# Shaping a nanobody to a ComN-like regulator

A surface that mixes exposed hydrophobic side chains with acidic ones poses a chemical problem: a binder must cover the greasy parts without stripping water from a carboxylate and leaving it unpartnered. One such surface lies on the ComN-like post-transcriptional regulator from Longibaculum muris, approached here with a nanobody. All structures and effects on binding described below are a prediction model's best guesses, and none was measured.

Target, possibly one domain of the protein: MNTEEMMNQIEILCTSLSKKNYAEHIQKGYNLLKEWYDLGYKKDDVYHILHQYYQNLDDELISDFIADLMDNIVGWCSPQMRIWKD

Starting nanobody: QVQLVESGGGLVQAGGSLRLSCAASERIFRSLKGGWFRQAPGKEREFVAAIRGALGRTDYADSVKGRFTISRDNNKNTISLQMNSLKPEDTAVYYCAAYVLESDEEGKLPKSHWGQGTQVTVSS

Folding the sequences together gives this model.
């Protein structure tokens, strides 16, 4: 799976995002990022791809969603939730 | 330059409560992630709690869930950590932190800003 395919899947989650499904969509997004980790992508590369997407967002809920996923990359989360553990 | 100043630490008996507060020199907590980390002697700094976004969503380490509550006051540009049912294992230096998602440097993670820390000691 390449980076474009991963971002397309994340964008699908963003398109249907609502306050009611937010937690479910966060879990799905988290699992997609874990796939990227398992494929050997580097922490900084994944962060910058998401950050580029984040910078172009106008919607407040979608912005919060992408930022929450990036937290699991940069380590602003519980240790169990960090995707790049080392 | 962002400056973060913690207060409210001290010595308390197990089962007691403390409230930590963190004031920022700029209005940053509304749009940035603010939170608390802690470091016990001989251990790595660990995440405790955070609050972010316009919705004010919170996240907690499993070890503090149900006992600690993070809150934000945008008018005072502060975040607070209410710590209840304290245990000796909560003894640490507690750091207020904030991070900016923007980065101008290619390949670098965003830089966190840290306070000087406040000591919390929980005696048995």
């Amino acid at each position: 799976m390449n980076t474009e395919e991963m971002m397309n899947q994340i964008e699908i989650l963003c398109t249907s995002l609502s306050k009611k499904n937010y937690a479910e969509h966060i879990q799905k997004g988290y699992n997609l990022l874990k796939e990227w980790y398992d494929l050997g992508y580097k922490k900084d590369d994944v962060y910058h791809i998401l950050h580029q997407y984040y910078q172009n967002l106008d919607d407040e809920l979608i912005s919060d969603f992408i930022a929450d996923l990036m937290d699991n990359i940069v380590g602003w989360c519980s240790p169990q939730m960090r995707i790049w553990k080392d | 330059q962002v400056q973060l100043v913690e207060s409210g630490g001290g010595l308390v008996q197990a089962g007691g409560s403390l409230r930590l507060s963190c004031a920022a020199s700029e209005r940053i907590f509304r749009s940035l992630k603010g939170g608390w980390f802690r470091q016990a002697p001989g251990k790595e700094r660990e995440f405790v709690a955070a609050i972010r976004g316009a919705l004010g969503r919170t996240d907690y380490a499993d070890s503090v869930k149900g006992r600690f509550t993070i809150s934000r006051d945008n008018n005072k540009n502060t975040i607070s950590l209410q710590m209840n049912s304290l245990k000796p294992e909560d003894t640490a230096v507690y750091y207020c932190a904030a991070y900016v998602l923007e980065s101008d440097e290619e390949g670098k993670l965003p830089k966190s800003h840290w306070g000087q820390g406040t000591q919390v000691t929980v005696s048995s």

Residues are numbered sequentially along each chain, not by an antibody scheme.

In the starting model, the binder's Lys33, Phe37, Phe47, Ala50 and Ala97 surrounded the target's Trp76. Of the binding loops, CDR2 faced the target's Tyr22 and Asp68, while CDR3 reached toward Tyr47, His51 and Tyr54. Each round altered the best design so far and was judged against it. Replacements always refer to the binder.

## Round 1: Ala97→Thr, Leu101→Gln, Pro110→Leu

In CDR3, Ala97 rested on the target's Trp76 and Pro110 on Tyr47 and Val74. Leu101 lay against Tyr54, Ala67 and Met70, its backbone hydrogen-bonded to His51.

The variant was less likely to bind, by the model, and was dropped. No reliable pose emerged. A polar amide may suit the hydrophobic patch poorly, though all three replacements were suspects.

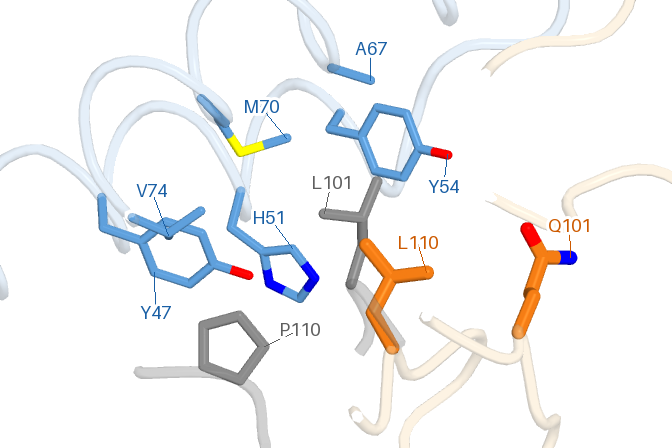
Leu101→Gln and Pro110→Leu near target Tyr47, Tyr54, Met70 and Val74, with the variant overlaid on the earlier pose (old side chains gray, new orange, target blue). Each close-up shows one of several predicted models, with close polar atoms joined by dashes; some don't hold up in repeat predictions, and the text doesn't count them.

## Round 2: Arg52→Tyr, Arg57→Ile, Gly107→Ala

Both CDR2 arginines formed salt bridges with the target's Asp68. Arg52 also reached Asp71 and Ala67, and Arg57 packed and hydrogen-bonded with Tyr22. Gly107, in CDR3, grazed His48.

These replacements were predicted to destabilize the complex and were discarded. The binder's placement became uncertain, perhaps because Asp68 lost both partners without a suitable substitute.

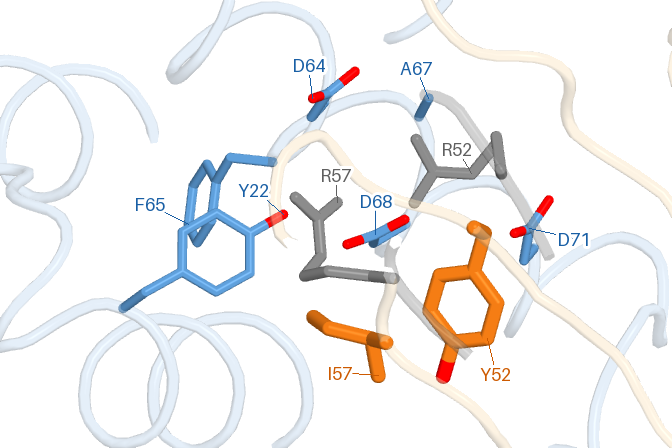
Arg52→Tyr and Arg57→Ile beside target Tyr22, Asp68 and Asp71.

## Round 3: Tyr99→Lys, Pro110→Leu

CDR3's Tyr99 hydrogen-bonded to the target's Asp71 and leaned on Val74 and Trp76. Pro110 touched Tyr47 and Val74.

The pair was computed to be about neutral and was not kept. Lys99 retained only Trp76, Leu110 met Tyr54, and the binder's Leu101 lost His51 and Met70. The loop apparently tolerated some rearrangement.

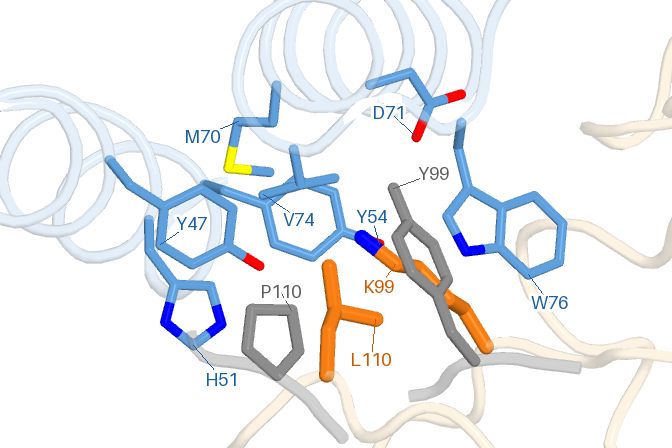
Tyr99→Lys and Pro110→Leu with target Tyr54, Asp71, Val74 and Trp76.

## Round 4: Tyr99→Leu, Pro110→Leu

The same positions changed again, removing Tyr99's hydrogen bond to the target's Asp71 and Pro110's ring from beside Tyr47 and Val74.

The result was computed to be unfavorable, and the starting design stayed. The model settled on no dependable pose. Only residue 99 differed from round 3, so alongside Leu110, lysine served better than leucine, possibly because a positive charge suited the acidic neighborhood.

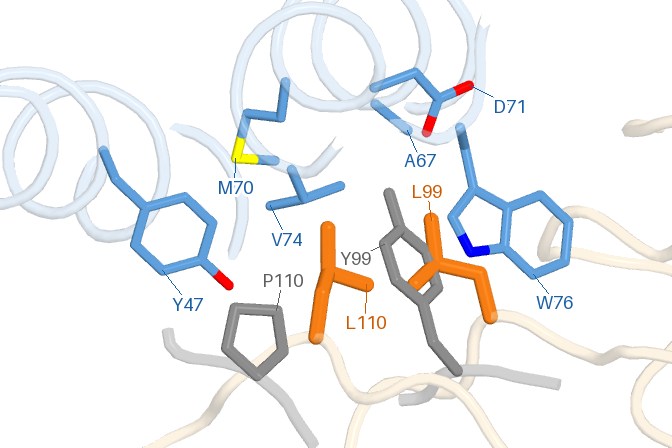
Tyr99→Leu and Pro110→Leu near target Tyr47, Asp71, Val74 and Trp76.

## Round 5: Arg57→Asn, Tyr99→Leu, Glu105→Tyr

Arg57 linked the target's Tyr22 and Asp68, and Tyr99 spanned Asp71, Val74 and Trp76. Glu105, in CDR3, had no steady partner.

By the model, binding was about as likely as before, so nothing was adopted. Asn57 only brushed its former partners, and Tyr105 skimmed His48. Leu99 still covered Val74 and Trp76, while the binder's Glu102 gained a backbone hydrogen bond to His51. Leucine at 99 was thus tolerable in this setting, which retained Pro110.

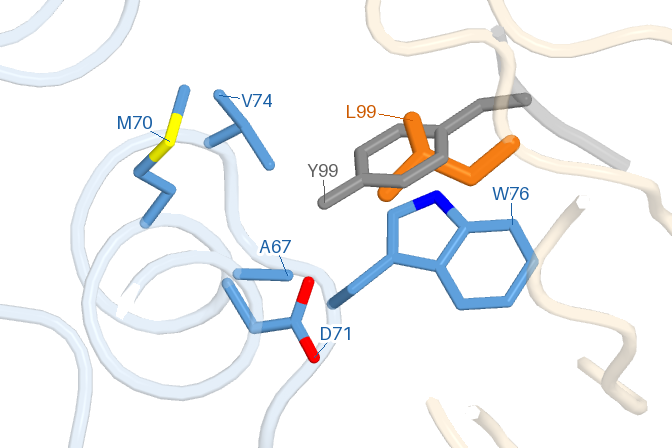
Tyr99→Leu beside target Asp71, Val74 and Trp76.

## Round 6: Arg52→Leu, Arg57→His, Glu102→Met

Arg52 paired with the target's Asp68 and Asp71, and Arg57 with Asp68 and Tyr22. CDR3's Glu102 lightly touched His51 and Gln55.

The model rated this variant less likely to bind, and it was set aside without a trustworthy pose. As in round 2, Asp68 may have lacked a partner, since leucine offers no hydrogen-bond donor in its side chain.

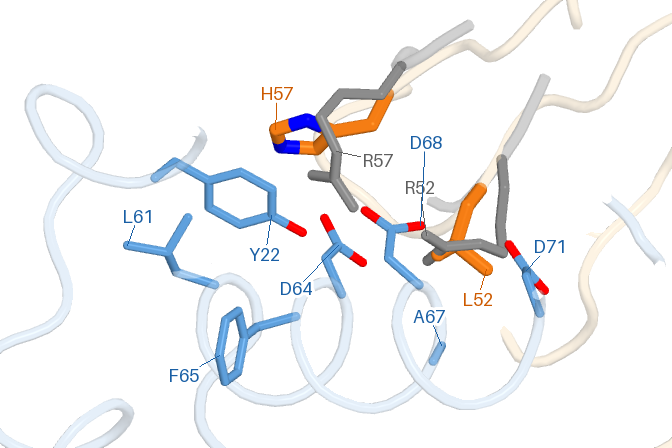
Arg52→Leu and Arg57→His near target Tyr22, Asp68 and Asp71.

## Round 7: Leu101→Ile, Pro110→Thr, Ser112→Leu

Leu101 occupied the target's Tyr54, Ala67 and Met70 patch, Pro110 touched Tyr47 and Val74, and CDR3's Ser112 hydrogen-bonded to Trp76.

Together the replacements were predicted to destabilize the complex, and none was retained. With the pose unresolved, the cause stayed open. Leucine could not supply the serine's hydroxyl, and branching near the backbone at 101 and 110 may have reshaped the loop.

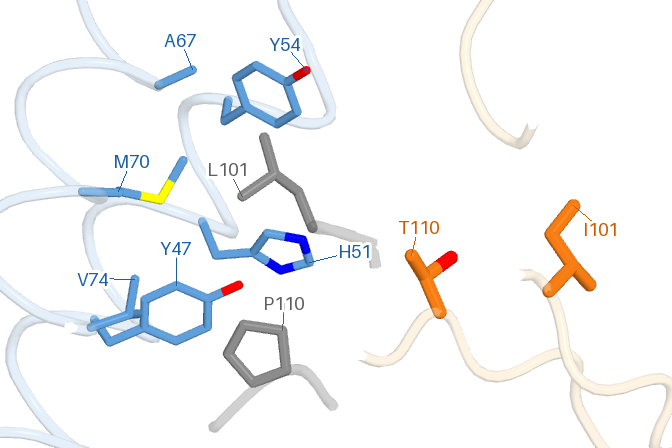
Leu101→Ile and Pro110→Thr, overlaid on the earlier pose, near target Tyr47, Tyr54, Met70 and Val74.

## Round 8: Tyr99→Arg, Glu105→Asp, Ser112→Thr

Tyr99 and Ser112 hydrogen-bonded to the target's Asp71 and Trp76, respectively, while Glu105 made no lasting contact.

This combination was computed to be favorable and became the best design so far. Arg99 formed a salt bridge with Asp71 while lying against Trp76. Thr112 kept its hydrogen bond and added packing on Trp76, and Asp105 remained unengaged. Arginine can pair with a carboxylate and cover an aromatic ring at once, and threonine adds a methyl without losing the hydroxyl. Either could have helped.

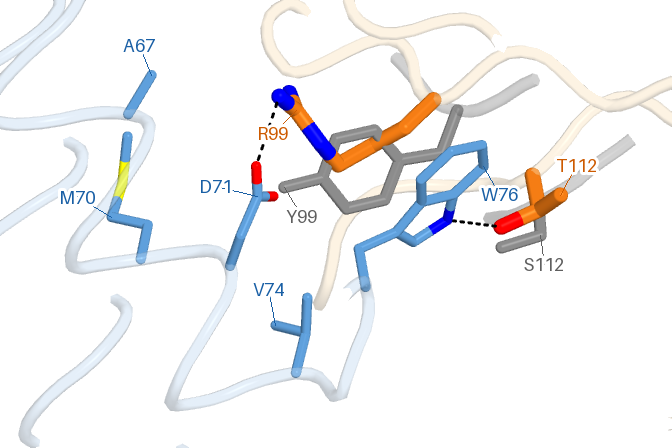
Tyr99→Arg and Ser112→Thr around target Asp71, Val74 and Trp76.

## Round 9: Arg52→Gln, Leu101→Phe

By now Arg52 engaged only the target's Asp68. Leu101 still touched Tyr54, Ala67 and Met70 and hydrogen-bonded through its backbone to His51.

The pair was predicted to stabilize the complex greatly, and both were carried forward. Gln52 hydrogen-bonded to Asp68, so a neutral donor apparently sufficed there. Phe101 extended the packing to Tyr47, His51 and Asp71, and the binder's Lys108 gained a backbone hydrogen bond to Tyr47. The larger ring probably filled the patch better, although its share of the gain was not isolated.

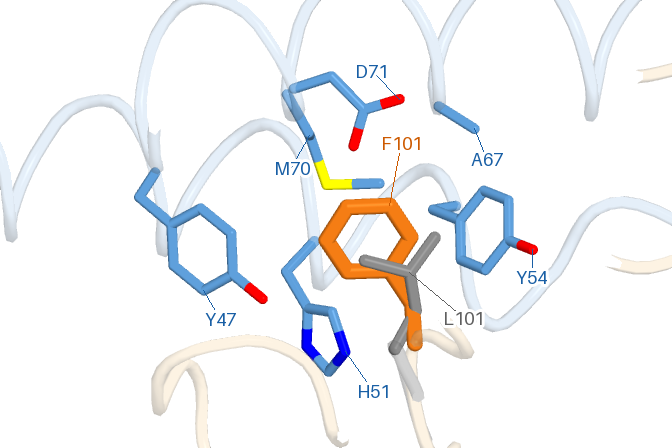
Leu101→Phe among target Tyr47, His51, Tyr54, Ala67, Met70 and Asp71.

## Round 10: Gly35→Lys, Ala98→Ile, Thr112→Ile

Gly35 in CDR1 and Ala98 in CDR3 sat at the fringe of the target's Trp76, which Thr112 packed against and hydrogen-bonded.

The variant was far less likely to bind, by the model, and was rejected. No convincing pose remained. Larger residues may have crowded the tryptophan or the nanobody's own fold, and Ile112 lacked the hydroxyl.

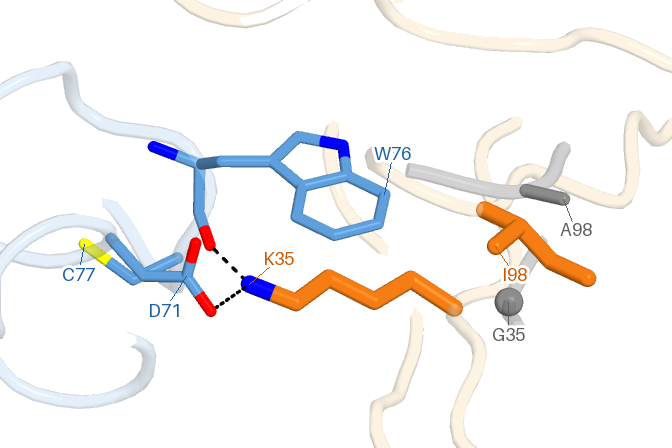
Gly35→Lys and Ala98→Ile near target Asp71, Trp76 and Cys77.

## Round 11: Gly34→Met, Gln52→Thr, Phe101→Thr

CDR1's Gly34 grazed the target's Trp76, Gln52 hydrogen-bonded to Asp68, and Phe101 covered the patch around Tyr54 and Met70.

These replacements were computed to be strongly unfavorable and went no further. The binder could not be placed with confidence. Threonine was plausibly too short to reach Asp68 from 52 and too small to fill the patch from 101.

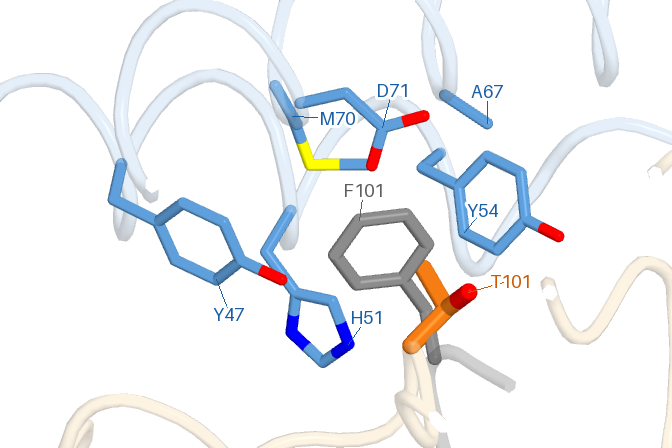
Phe101→Thr facing target Tyr47, Tyr54, Ala67 and Met70.

## Round 12: Arg99→Asn, Ser103→Lys, Lys108→Tyr

Arg99 joined the target's Asp71 and Trp76. Further along CDR3, the backbones of Ser103 and Lys108 hydrogen-bonded to Gln55 and Tyr47, respectively.

A large destabilization of the complex was predicted, so the round 9 design stood. The pose was again doubtful. Asparagine had neither arginine's charge nor much surface to lay on Trp76, and the other replacements may have disturbed the loop.

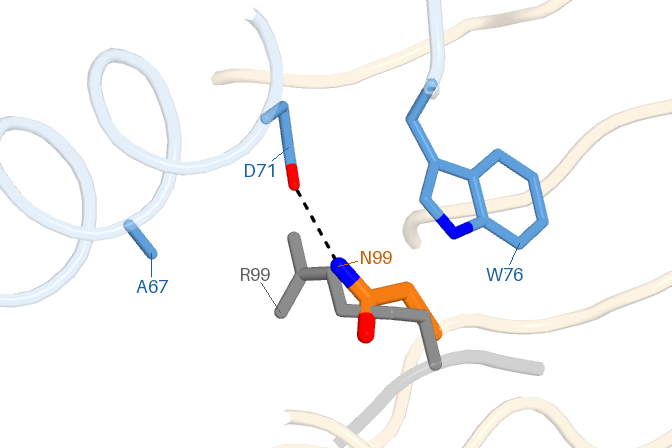
Arg99→Asn beside target Ala67, Asp71 and Trp76.

## Round 13: Ala50→Ile, Ala98→Ser, Ser103→Glu

CDR2's Ala50 packed on the target's Trp76, Ala98 brushed it, and Ser103's backbone hydrogen-bonded to Gln55.

Binding became much less likely, by the model, and the variant was abandoned. All three positions kept their contacts, but the binder's Lys33 lost a hydrogen bond to Trp76's backbone while gaining a salt bridge with Asp68. Phe47 left Trp76, and Phe101 left Asp71. Ile50 may have nudged the tryptophan, though these shifts did not clearly explain so large a loss.

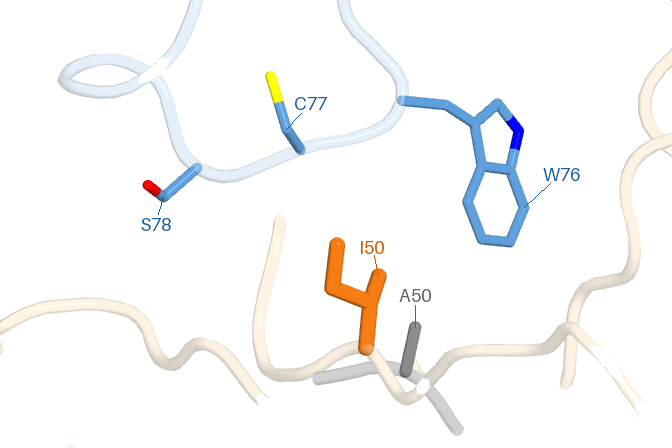
Ala50→Ile against target Trp76, Cys77 and Ser78.

## Round 14: Ser31→Lys, Leu55→Ile, Arg57→Leu

Ser31, in CDR1, had no steady contact. CDR2's Leu55 touched the target's Lys19, Tyr22 and Leu61, and Arg57 lay on Tyr22 while pairing with Asp68.

The new design was more likely to bind, by the model, and became the best so far. Lys31 formed a salt bridge with Glu60, Ile55 kept Lys19 and Tyr22, and Leu57 covered Tyr22 and Ala23. The binder's Gln52 and Ala54 also gained contact with Tyr22. The new charge pair and fuller cover of Tyr22 probably outweighed some loosening around Trp76, and Gln52 remained to partner Asp68.

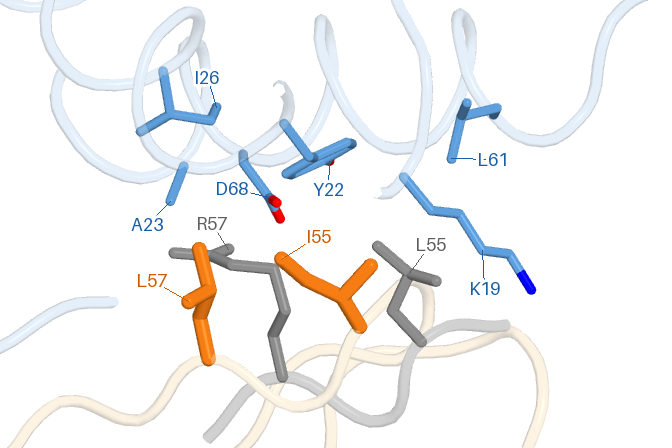
Leu55→Ile and Arg57→Leu near target Lys19, Tyr22, Ala23 and Asp68.

## Round 15: Ala50→Trp, Leu57→Ile

Ala50 now only skimmed the target's Trp76, while Leu57 rested on Tyr22 and Ala23.

The pair was computed to be highly unfavorable and was not kept. Trp50 packed on Trp76, but Ile57 lost Ala23, the binder's Ala54 left Tyr22, and its Asp59 lost its hydrogen bonds to Ser78. The bulky indole may have wedged CDR2 away, though Ile57 could also have contributed.

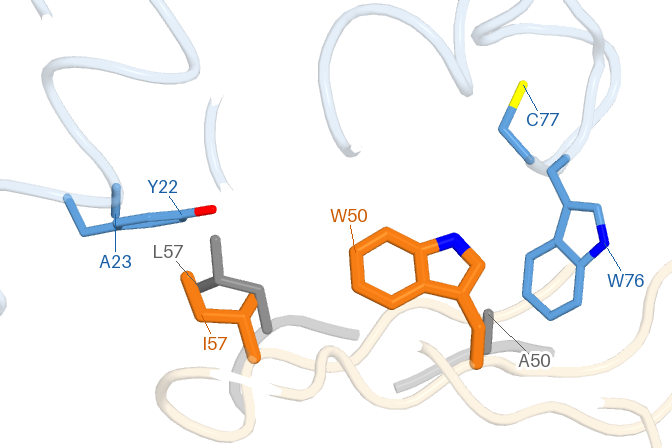
Ala50→Trp and Leu57→Ile with target Tyr22, Ala23, Trp76 and Cys77.

## Round 16: Gly35→Met, Asp59→Arg, Ser103→Phe

Gly35 bordered the target's Trp76, CDR2's Asp59 hydrogen-bonded to Ser78's side chain and backbone, and Ser103's backbone held Gln55.

The replacements were predicted to destabilize the complex severely and were dropped. The binder shifted, with Met35 on Trp76 and Cys77, Arg59 on Ser78 and Met81, and Phe103 on His51 and Tyr54. The old hydrogen bonds at 59 and 103 vanished, and the binder's Phe37 left Trp76. Added bulk seemingly displaced a better fit.

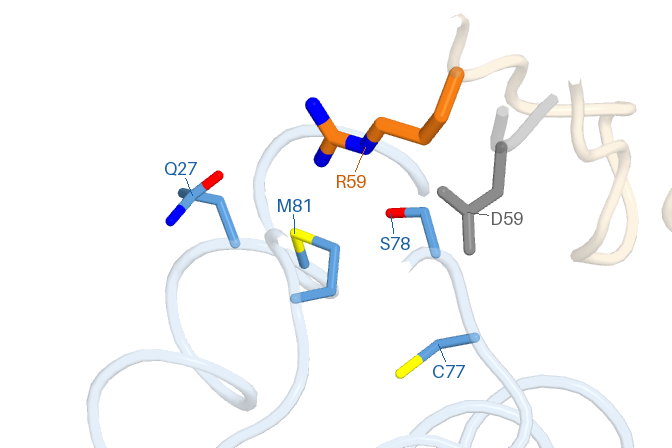
Asp59→Arg beside target Cys77, Ser78 and Met81.

## Round 17: Gly34→Met, Phe101→Asn, Leu109→Pro

Gly34 grazed the target's Trp76, Phe101 filled the patch around Tyr54 and Met70, and CDR3's Leu109 touched Val74.

By the model, this variant was less likely to bind, so the round 14 design remained. Met34 and Pro109 kept their predecessors' contacts, but Asn101 traded all its packing for a hydrogen bond to Asp64. The loop's backbone also lost His51 and Gln55, suggesting that the ring had helped hold CDR3 in place.

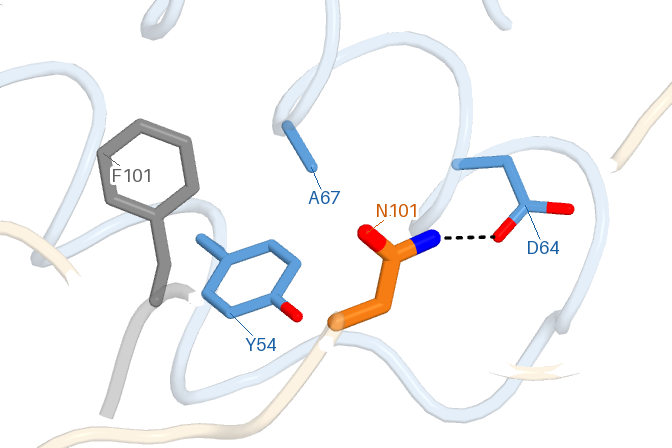
Phe101→Asn near target Tyr54, Asp64 and Ala67, with the old binder overlaid on the new pose.

## Round 18: Lys31→Arg, Glu102→Thr

Lys31 paired with the target's Glu60, and Glu102's backbone hydrogen-bonded to His51.

The predicted stability of the complex hardly changed, and neither replacement was adopted. Arg31 kept the salt bridge and added packing on Glu60, while Thr102 preserved the backbone bond. Either positive side chain seemed adequate at 31.

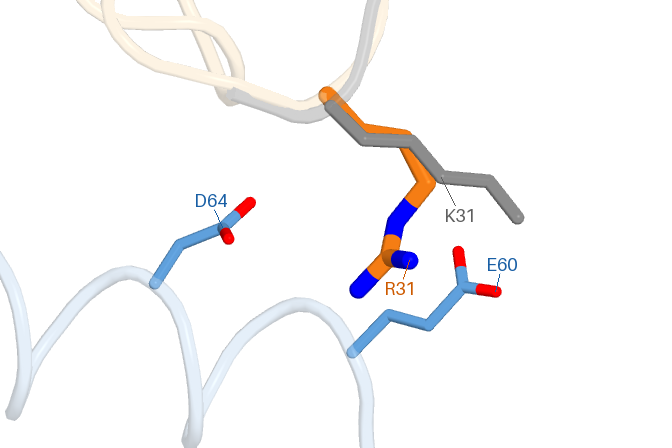
Lys31→Arg beside target Glu60 and Asp64.

## The best design

The round 14 design was best overall and, by the model, far more likely to bind than the start, with a confidently predicted interface. It carried Ser31→Lys, Arg52→Gln, Leu55→Ile, Arg57→Leu, Tyr99→Arg, Leu101→Phe, Glu105→Asp and Ser112→Thr.

Final nanobody: QVQLVESGGGLVQAGGSLRLSCAASERIFRKLKGGWFRQAPGKEREFVAAIQGAIGLTDYADSVKGRFTISRDNNKNTISLQMNSLKPEDTAVYYCAARVFESDDEGKLPKTHWGQGTQVTVSS

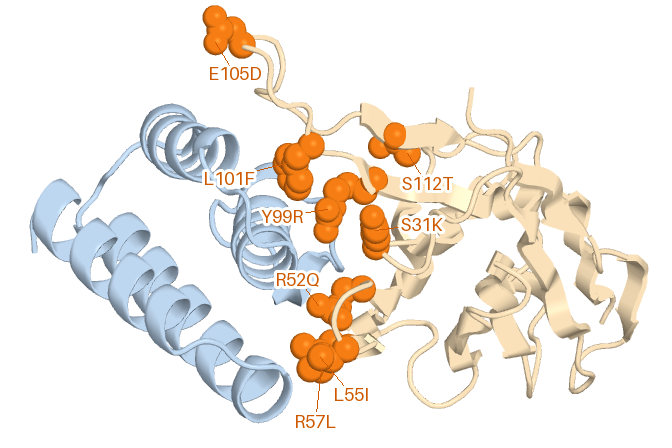
The whole final complex, with the target pale blue, the binder pale orange and side chains that differ from the start as orange spheres.

## What this target wants from a binder

Because replacements came in groups, these preferences are inferences. The predictions favored phenylalanine at binder position 101, filling the target's patch of Tyr47, Tyr54, Ala67 and Met70. Around the target's Trp76, they favored the binder's Phe37 and Lys33, threonine at 112, and small residues at 34, 35, 50, 97 and 98.

For the target's acids, they favored arginine at binder position 99 against Asp68 and Asp71, glutamine at 52 for Asp68, and lysine or arginine at 31 for Glu60. Aliphatic residues at 55 and 57 suited the target's Tyr22. The binder's Asp59 was worth keeping for Ser78, as was a CDR3 backbone able to hydrogen-bond with Tyr47, His51 and Gln55.

The predictions disfavored designs with small or polar residues at 101, tyrosine, leucine or threonine at 52, no hydroxyl at 112, or larger residues at 103. They also disfavored extra bulk at the small positions beside Trp76, even when it made new contacts.